Scientist: The target is a cyanobacterial transcription regulator with a helix-turn-helix domain, and the binder is an antibody Fv.

Target sequence: MTLTIDKILYSNLLAKITPQVIETEEEYDRILAIVEGLTFSKTLTPEERVLLKLLVQLIETYESEHYPIDEPKFDLILPEFS

Starting design: VH: QVQLQQPGTDLVKPGASVKLSCKASGYNVDFIYIHWVKQRPGQGLEWIGNIRPSNGNTNQNEKFKNKATLTVDKSSSTAYMHLSSLTSEDSAVYYCAIVLRRGSYWGQGTTLTVSS VL: DIVMTQSQKFMSTSVGDRVSVTCKASQNIYNRLAWYQQKPGQSPKALIYSASNRASGVPDRFTGSGSGTDFTLTISDVQSEDLTEYFCEQTYSSSLTFGGGTKLEIK

Backbone model:
Amino acid sequence: MTLTIDKILYSNLLAKITPQVIETEEEYDRILAIVEGLTFSKTLTPEERVLLKLLVQLIETYESEHYPIDEPKFDLILPEFS
Amino acid sequence: QVQLQQPGTDLVKPGASVKLSCKASGYNVDFIYIHWVKQRPGQGLEWIGNIRPSNGNTNQNEKFKNKATLTVDKSSSTAYMHLSSLTSEDSAVYYCAIVLRRGSYWGQGTTLTVSS
Amino acid sequence: DIVMTQSQKFMSTSVGDRVSVTCKASQNIYNRLAWYQQKPGQSPKALIYSASNRASGVPDRFTGSGSGTDFTLTISDVQSEDLTEYFCEQTYSSSLTFGGGTKLEIK
């Protein structure tokens, strides 16, 4: 594993954020807001980096079904994954 | 539902300092940036900076680097802006806001009056 | 910094008219543009997000259009309560910038 996370810290993040498959605009808005905040942060913990990748996958799945053309590419959201 | 609560007014003397507060409540506000915005009477809006409550990360308008200091109480999701060396130019309404691609939430604003 | 320009400070209109407020960005901001209404003594109220999407509770007479650098807020069938100030904001960067505002006045 190239990235080691603390399971207790990660569990706390999961409990606070409660990520699920996105099926409503309200849930989409909520998760997108969290992703925006994480993406604009100067630094992320290892746990936040791992969770951010999961949240982006959930967002991409929802957007592919509802907004295939009119949103900017996720590359603008994920510069820290390089 | 996200809500931002600010005190309504503050009156201070020139040369003093003041600490303005903005209490954020709602789902997951800890991971979302809180912005501070200045509006002088009859003037437009001017961005001061922002802070993420969960970790204290900030971005700040260079114009305000020697005037405003942004902090947060992580346990209560309360953002603070400390304004120093107050002059009449600092008399304004100060808003806190959460501004997202898909919507925004604004506090009611604190009217700061700097008067001798 | 991304400069947002609203070229008209004041616009005269009448109840029932159609009016368009313009906003220009100094660089491509895609659709990352919000429009706000602000009445005297009140905090800004979001009207439009992502250039063209009405915020919850905003009447159909408010329409946003444009992308890239040129954006327009159109108010059809102007009501008396619409005679107030409007400004744009780019939401592309975490460093927010705002247009100077456009005040709608009774003709």

How does the design sit?

Colleague: All structures and binding effects here come from computational prediction, not laboratory measurement. Numbering is sequential along each chain; HC and LC mark the antibody's heavy and light chains, and unmarked residues are the target's.

In CDR-H1, HC Phe31 rests on Leu13, Ile17 and Ile34, HC Asn28 hydrogen-bonds to Arg30 and the Lys16 backbone, and HC Tyr33 lies against Gly37, Phe40 and Ser41. CDR-H2 meets the loop at Ser41 and Lys42, while the arginines of CDR-H3 pair with Glu25, Asp29 and Glu36. The LC touches Phe40 and Pro72.

Scientist: Is binding preserved, improved or reduced following HC N59F?

Colleague: Reduced, the prediction says. HC Asn59 in CDR-H2 only grazes Phe40 and Lys42, yet with phenylalanine no reliable pose emerges. A bulky ring may fit poorly beside that loop.

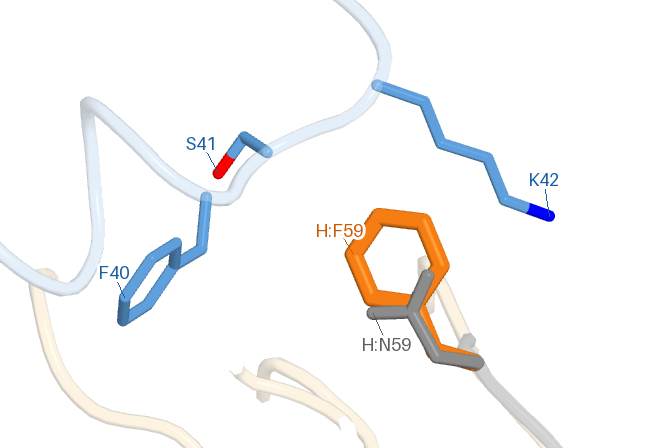
HC N59F beside target Phe40, Ser41 and Lys42, with the old side chain gray, the new one orange and target residues blue. Here and below, any dashes link polar atoms that lie close in one sampled model; the text counts only contacts that most of the models share.

Scientist: If HC Y27L and LC R32N were the only differences from the running best, would binding remain the same?

Colleague: No, it is predicted to decrease. HC Tyr27 in CDR-H1 leans on Arg30, and LC Arg32 in CDR-L1 on Pro72. Shorter side chains might not reach them, but the variant's placement is uncertain and neither edit can be blamed alone.

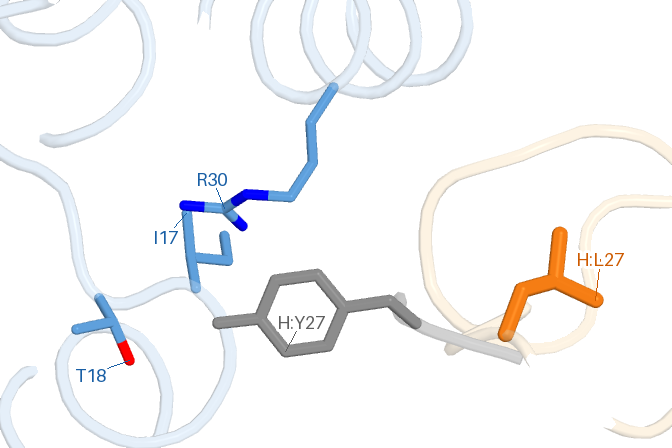
HC Y27L with target Ile17, Thr18 and Arg30.

Scientist: Quick question: do HC R52K and LC R32W make it bind better?

Colleague: No, predicted binding stays about the same, so the starting design stands. In CDR-H2, HC Arg52 has a hydrogen bond to Ser41 and a salt bridge to Glu48, whereas lysine finds no lasting partner. LC Trp32 meets Tyr28 and Tyr67 instead of Pro72. The pose shifts, and HC Tyr33 loses its packing against Ser41, as does LC Ser94 against Phe40. Gains and losses may cancel.

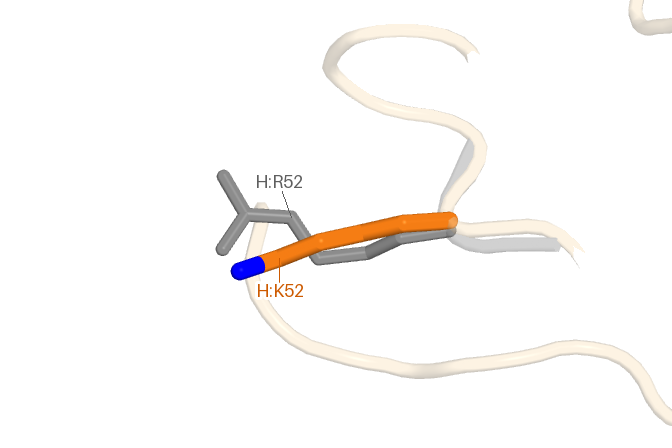
HC R52K, with no target residue near enough to draw.

Scientist: Which better describes the variant with HC F31P and LC Y30F: stronger than the running best, or weaker?

Colleague: Weaker, as modelled, with no dependable pose. Proline probably gives up the hydrophobic cover that HC Phe31 provides for Leu13, Ile17 and Ile34, and may bend CDR-H1. LC Tyr30 in CDR-L1 has no consistent target contact, though its edit could still contribute.

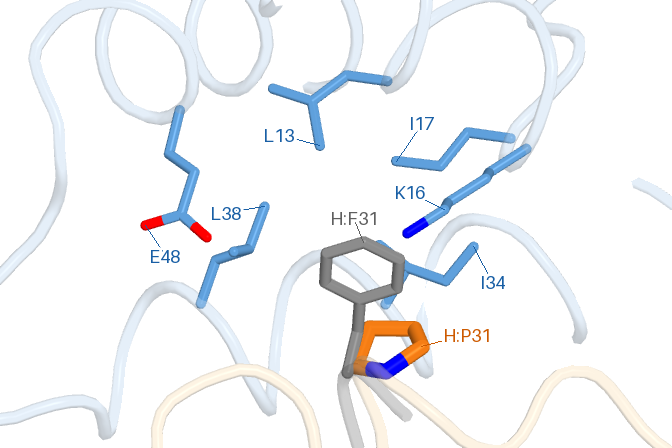
HC F31P among target Leu13, Lys16, Ile17 and Ile34.

Scientist: How would HC R101Q change the interaction?

Colleague: It is expected to weaken it. HC Arg101 in CDR-H3 holds Glu36 through packing, a salt bridge and a hydrogen bond from its own backbone. Glutamine cannot form the salt bridge, but without a trustworthy pose the cause stays open.

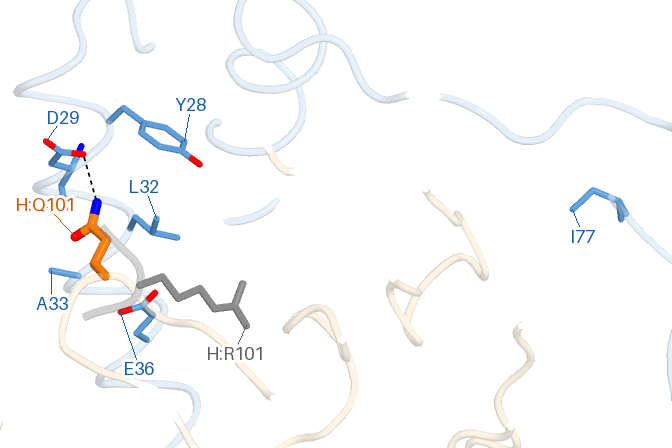
HC R101Q near target Leu32, Glu36 and Ile77.

Scientist: Following HC I32R, is binding preserved, improved or reduced?

Colleague: Reduced, by prediction. HC Ile32 in CDR-H1 sits against Ala33, a small nonpolar spot on a helix. A long, charged arginine plausibly suits it badly, and the variant has no clear placement.

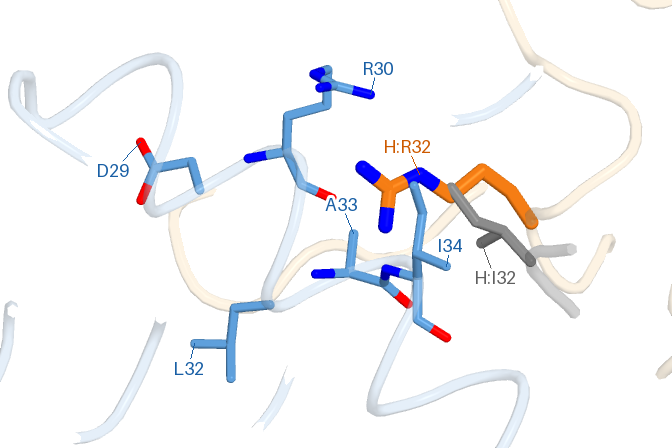
HC I32R facing target Asp29, Arg30 and Ala33.

Scientist: If HC R52Y were the only difference, would binding remain the same?

Colleague: No, predicted binding increases greatly, and this becomes the running best. Tyrosine gives up the arginine's links to Ser41 and Glu48 and lies against Gly37. Glycine leaves the helix surface exposed, which probably suits a flat ring. Elsewhere, HC Asp30 gains a salt bridge to Lys16, while HC Tyr27 stops packing against Arg30 and HC Tyr33 against Ser41.

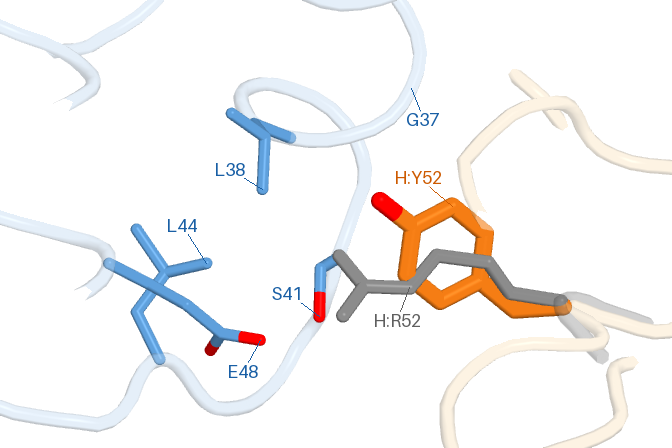
HC R52Y with target Gly37, Leu38, Ser41 and Glu48.

Scientist: Does HC F31I make that design bind better?

Colleague: No, it is predicted to bind far worse. HC Phe31 now spans Leu13, Lys16, Ile17 and Ile34. Isoleucine is hydrophobic too, but yields no settled pose, suggesting that the ring's size and shape matter.

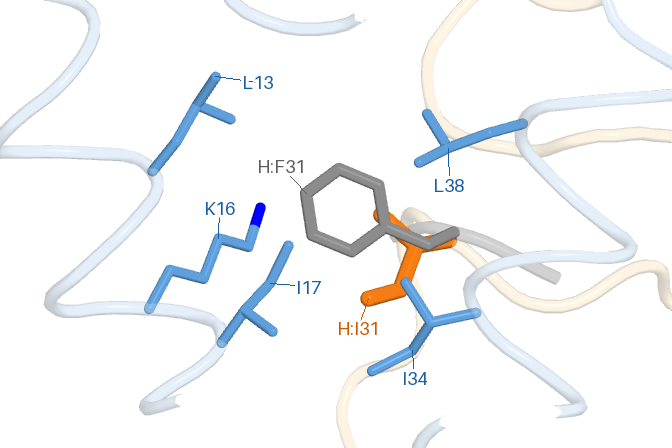
HC F31I with target Leu13, Ile17 and Ile34.

Scientist: Is the variant with HC D30R and HC R102W a stronger binder than the running best, or a weaker one?

Colleague: A much weaker one in the model, and its position is unresolved. In CDR-H1, HC Asp30 pairs with Lys16, where arginine would bring a like charge. In CDR-H3, HC Arg102 bridges to Glu25 and Asp29 while resting on Tyr28 and Leu32, and tryptophan lacks its charge. Either edit, or both, could be responsible.

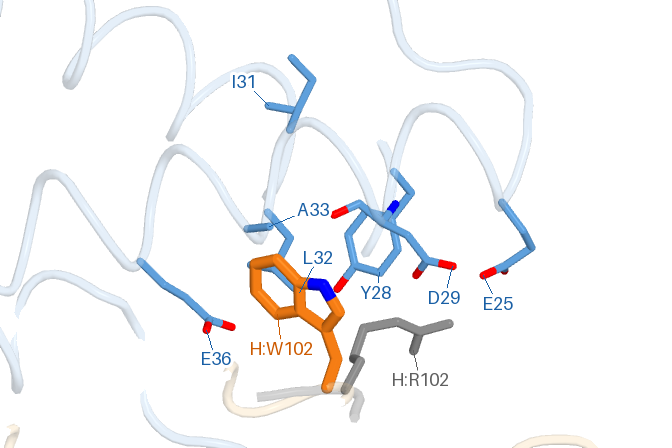
HC R102W beside target Glu25, Tyr28, Asp29 and Leu32.

Scientist: How would HC R101G change the interaction?

Colleague: It would weaken it sharply, according to the prediction. Here HC Arg101 keeps its packing and backbone bond with Glu36, but its salt bridge goes to Glu71. Glycine removes the side chain and may loosen the loop; no convincing pose remains.

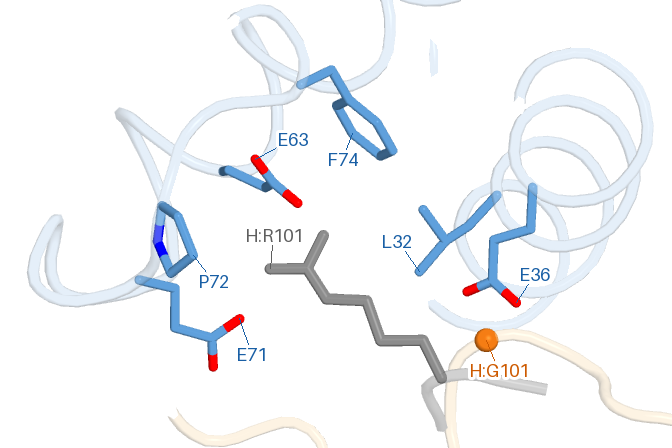
HC R101G near target Glu36, Glu71 and Pro72.

Scientist: Is binding preserved, improved or reduced following HC N57E?

Colleague: Improved, as computed, and the edit is carried forward. HC Asn57 in CDR-H2 merely brushes Thr43. Glutamate hydrogen-bonds to Ser41, Thr43 and the Lys42 backbone, and nestles against Ser41 and Lys42. Its extra reach seems to bring a good acceptor to the loop's donors. New contacts also join HC Tyr52 to Ser41, HC Asn55 to Thr43 and LC Arg32 to Pro72.

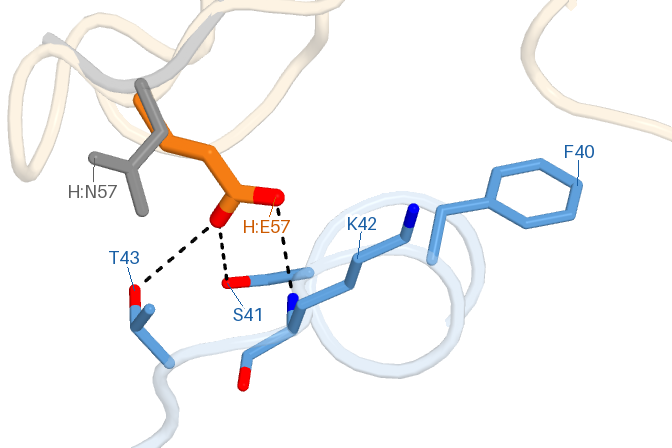
HC N57E at target Ser41, Lys42 and Thr43.

Scientist: If HC R101T were the only difference from the running best, would binding remain the same?

Colleague: Yes, roughly the same in the prediction, so arginine stays. Threonine loses the Glu71 salt bridge but keeps the backbone bond to Glu36, hydrogen-bonds to it further and touches Ile77. LC Arg32 moves from Pro72 to Leu76 and Ile77, while HC Asn55 and HC Glu57 lose their bonds to Thr43. Positive charge thus looks dispensable here if other contacts compensate.

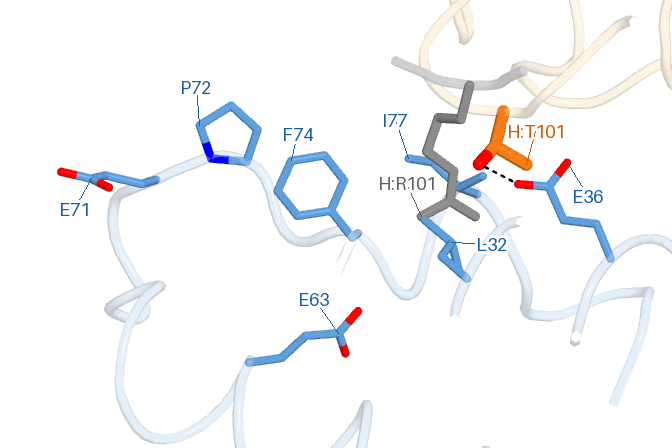
HC R101T with target Glu36, Glu71 and Ile77.

Scientist: Do HC Y52D and HC R101K together make it bind better?

Colleague: No, modelled binding is far worse, with no credible pose. Aspartate removes the ring lying on Gly37 and Ser41, along with its hydrogen bond to the Leu38 backbone. Lysine keeps arginine's charge but may not reproduce its contacts with Glu71. The effects cannot be separated.

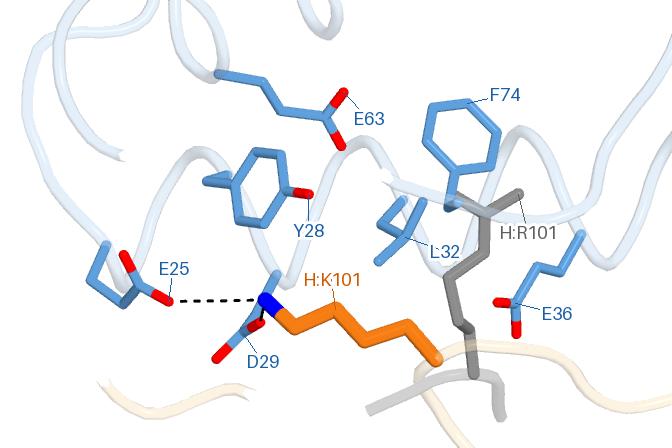
HC R101K near target Asp29, Leu32 and Glu36.

Scientist: Which describes the HC F31L variant: a stronger binder, or a weaker one?

Colleague: A far weaker one, by prediction. Leucine branches differently from isoleucine, yet it too leaves the pose undetermined. The patch formed by Leu13, Lys16, Ile17 and Ile34 appears to need phenylalanine's broad face.

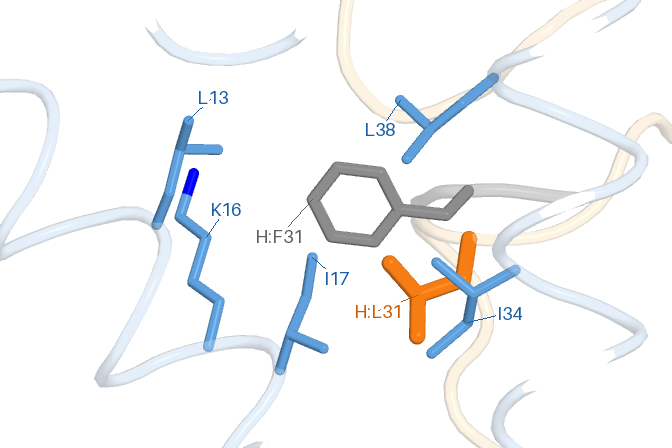
HC F31L among target Leu13, Lys16, Ile17 and Ile34.

Scientist: How would HC L100W change the interaction?

Colleague: It is expected to weaken it greatly. HC Leu100 in CDR-H3 shares Ala33 with HC Ile32. Tryptophan may overcrowd that spot, though there is no firm pose to confirm it.

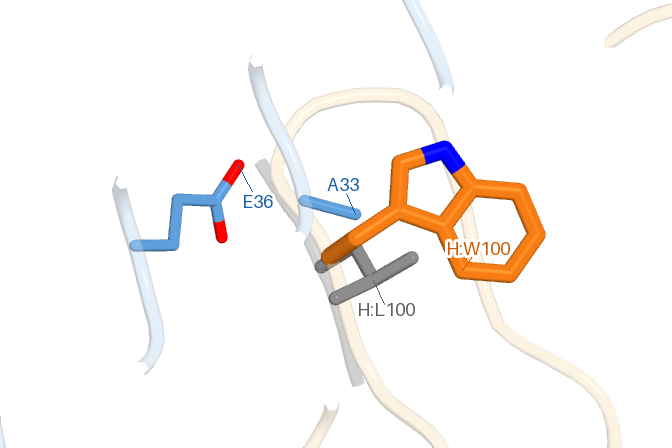
HC L100W beside target Ala33 and Glu36.

Scientist: Is binding preserved, improved or reduced following HC D30E and LC R32M?

Colleague: Improved, in the model, and both join the running best. HC Asp30 by now only skims Lys16, whereas the longer glutamate lies against it and forms a salt bridge. LC Met32 trades Pro72 for Ile77, a natural nonpolar partner. HC Asn55 gains a bond to Ser41, and HC Leu100 and HC Arg101 settle against Glu36. HC Glu57 loses its bond to Thr43, and HC Arg101 its bridge to Glu71. Neither edit can take the credit alone.

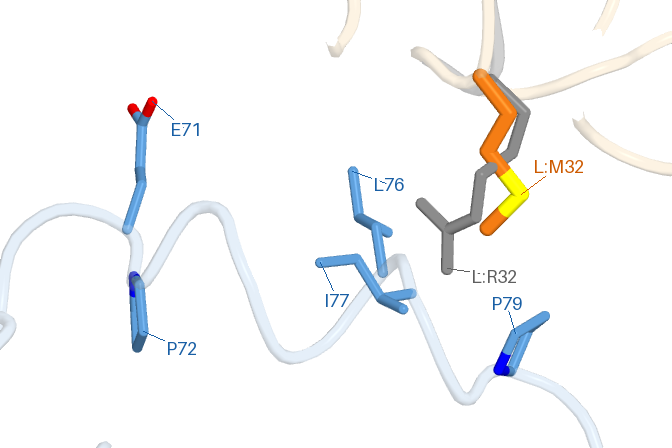
LC R32M with target Pro72, Leu76 and Ile77.

Scientist: If HC E57Y were the only difference, would binding remain the same?

Colleague: No, it is predicted to fall steeply. HC Glu57 hydrogen-bonds to Ser41 and the Lys42 backbone. A bulky, neutral tyrosine probably cannot copy that grip, and the variant cannot be placed reliably.

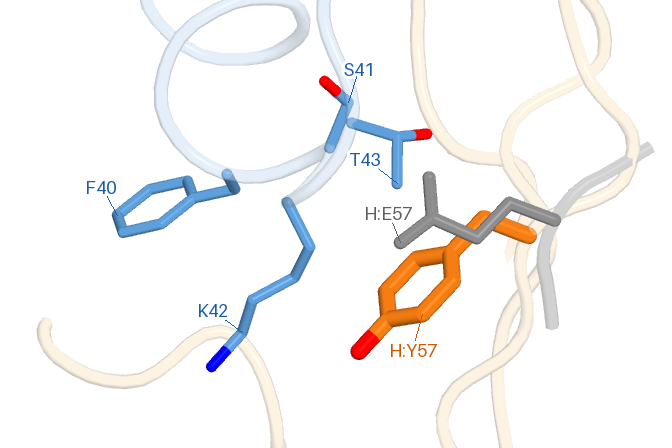
HC E57Y at target Ser41, Lys42 and Thr43.

Scientist: Does HC Y52H make it bind better?

Colleague: No, computed binding is worse, so tyrosine stays. Histidine still covers Gly37 but misses Ser41. HC Glu30 also loses its hold on Lys16, and HC Tyr33 its bond to the Ser41 backbone. The smaller ring seems only a partial substitute.

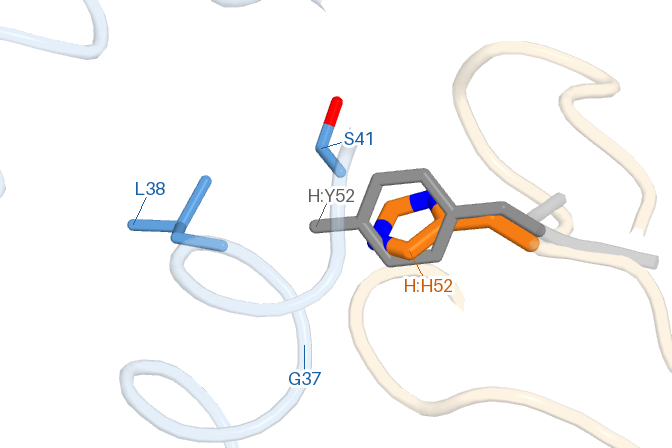
HC Y52H with target Gly37, Leu38 and Ser41.

Scientist: Which design is best overall?

Colleague: The one carrying HC D30E, HC R52Y, HC N57E and LC R32M. It is predicted to bind far better than the start, with a confidently modelled interface.

Final design: VH: QVQLQQPGTDLVKPGASVKLSCKASGYNVEFIYIHWVKQRPGQGLEWIGNIYPSNGETNQNEKFKNKATLTVDKSSSTAYMHLSSLTSEDSAVYYCAIVLRRGSYWGQGTTLTVSS VL: DIVMTQSQKFMSTSVGDRVSVTCKASQNIYNMLAWYQQKPGQSPKALIYSASNRASGVPDRFTGSGSGTDFTLTISDVQSEDLTEYFCEQTYSSSLTFGGGTKLEIK

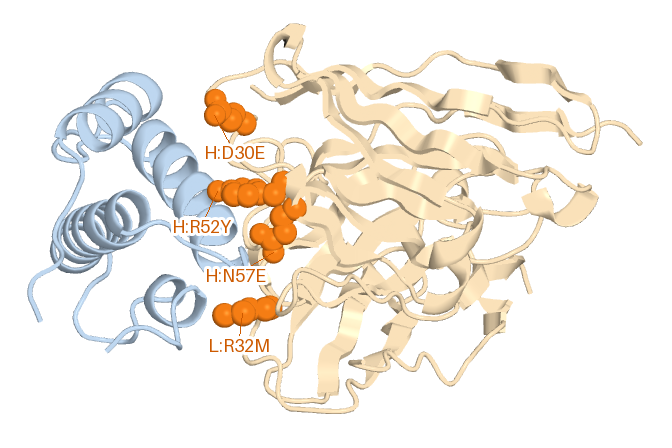
The whole final complex, with the target pale blue, the binder pale orange and side chains that differ from the start as orange spheres.

Scientist: So what does this target want from a binder?

Colleague: The predictions favor aromatic rings on its helices: HC Phe31 over Leu13, Ile17 and Ile34, and HC Tyr52 alongside HC Tyr33 over Gly37. They favor moderate aliphatic side chains, HC Ile32 and HC Leu100, at Ala33, and the carboxylate of HC Glu57 at Ser41 and Lys42. HC position 101 accepts arginine or threonine, both keeping a backbone bond to Glu36.

With less certainty, because the evidence comes from paired edits, they favor acidic HC Glu30 at Lys16, basic HC Arg102 at Glu25 and Asp29, and nonpolar LC Met32 at Ile77.

On the HC, they argue against aliphatic replacements at 31, arginine at 32, histidine in place of tyrosine at 52, glutamine or glycine at 101, and bulky rings at 57, 59 or 100.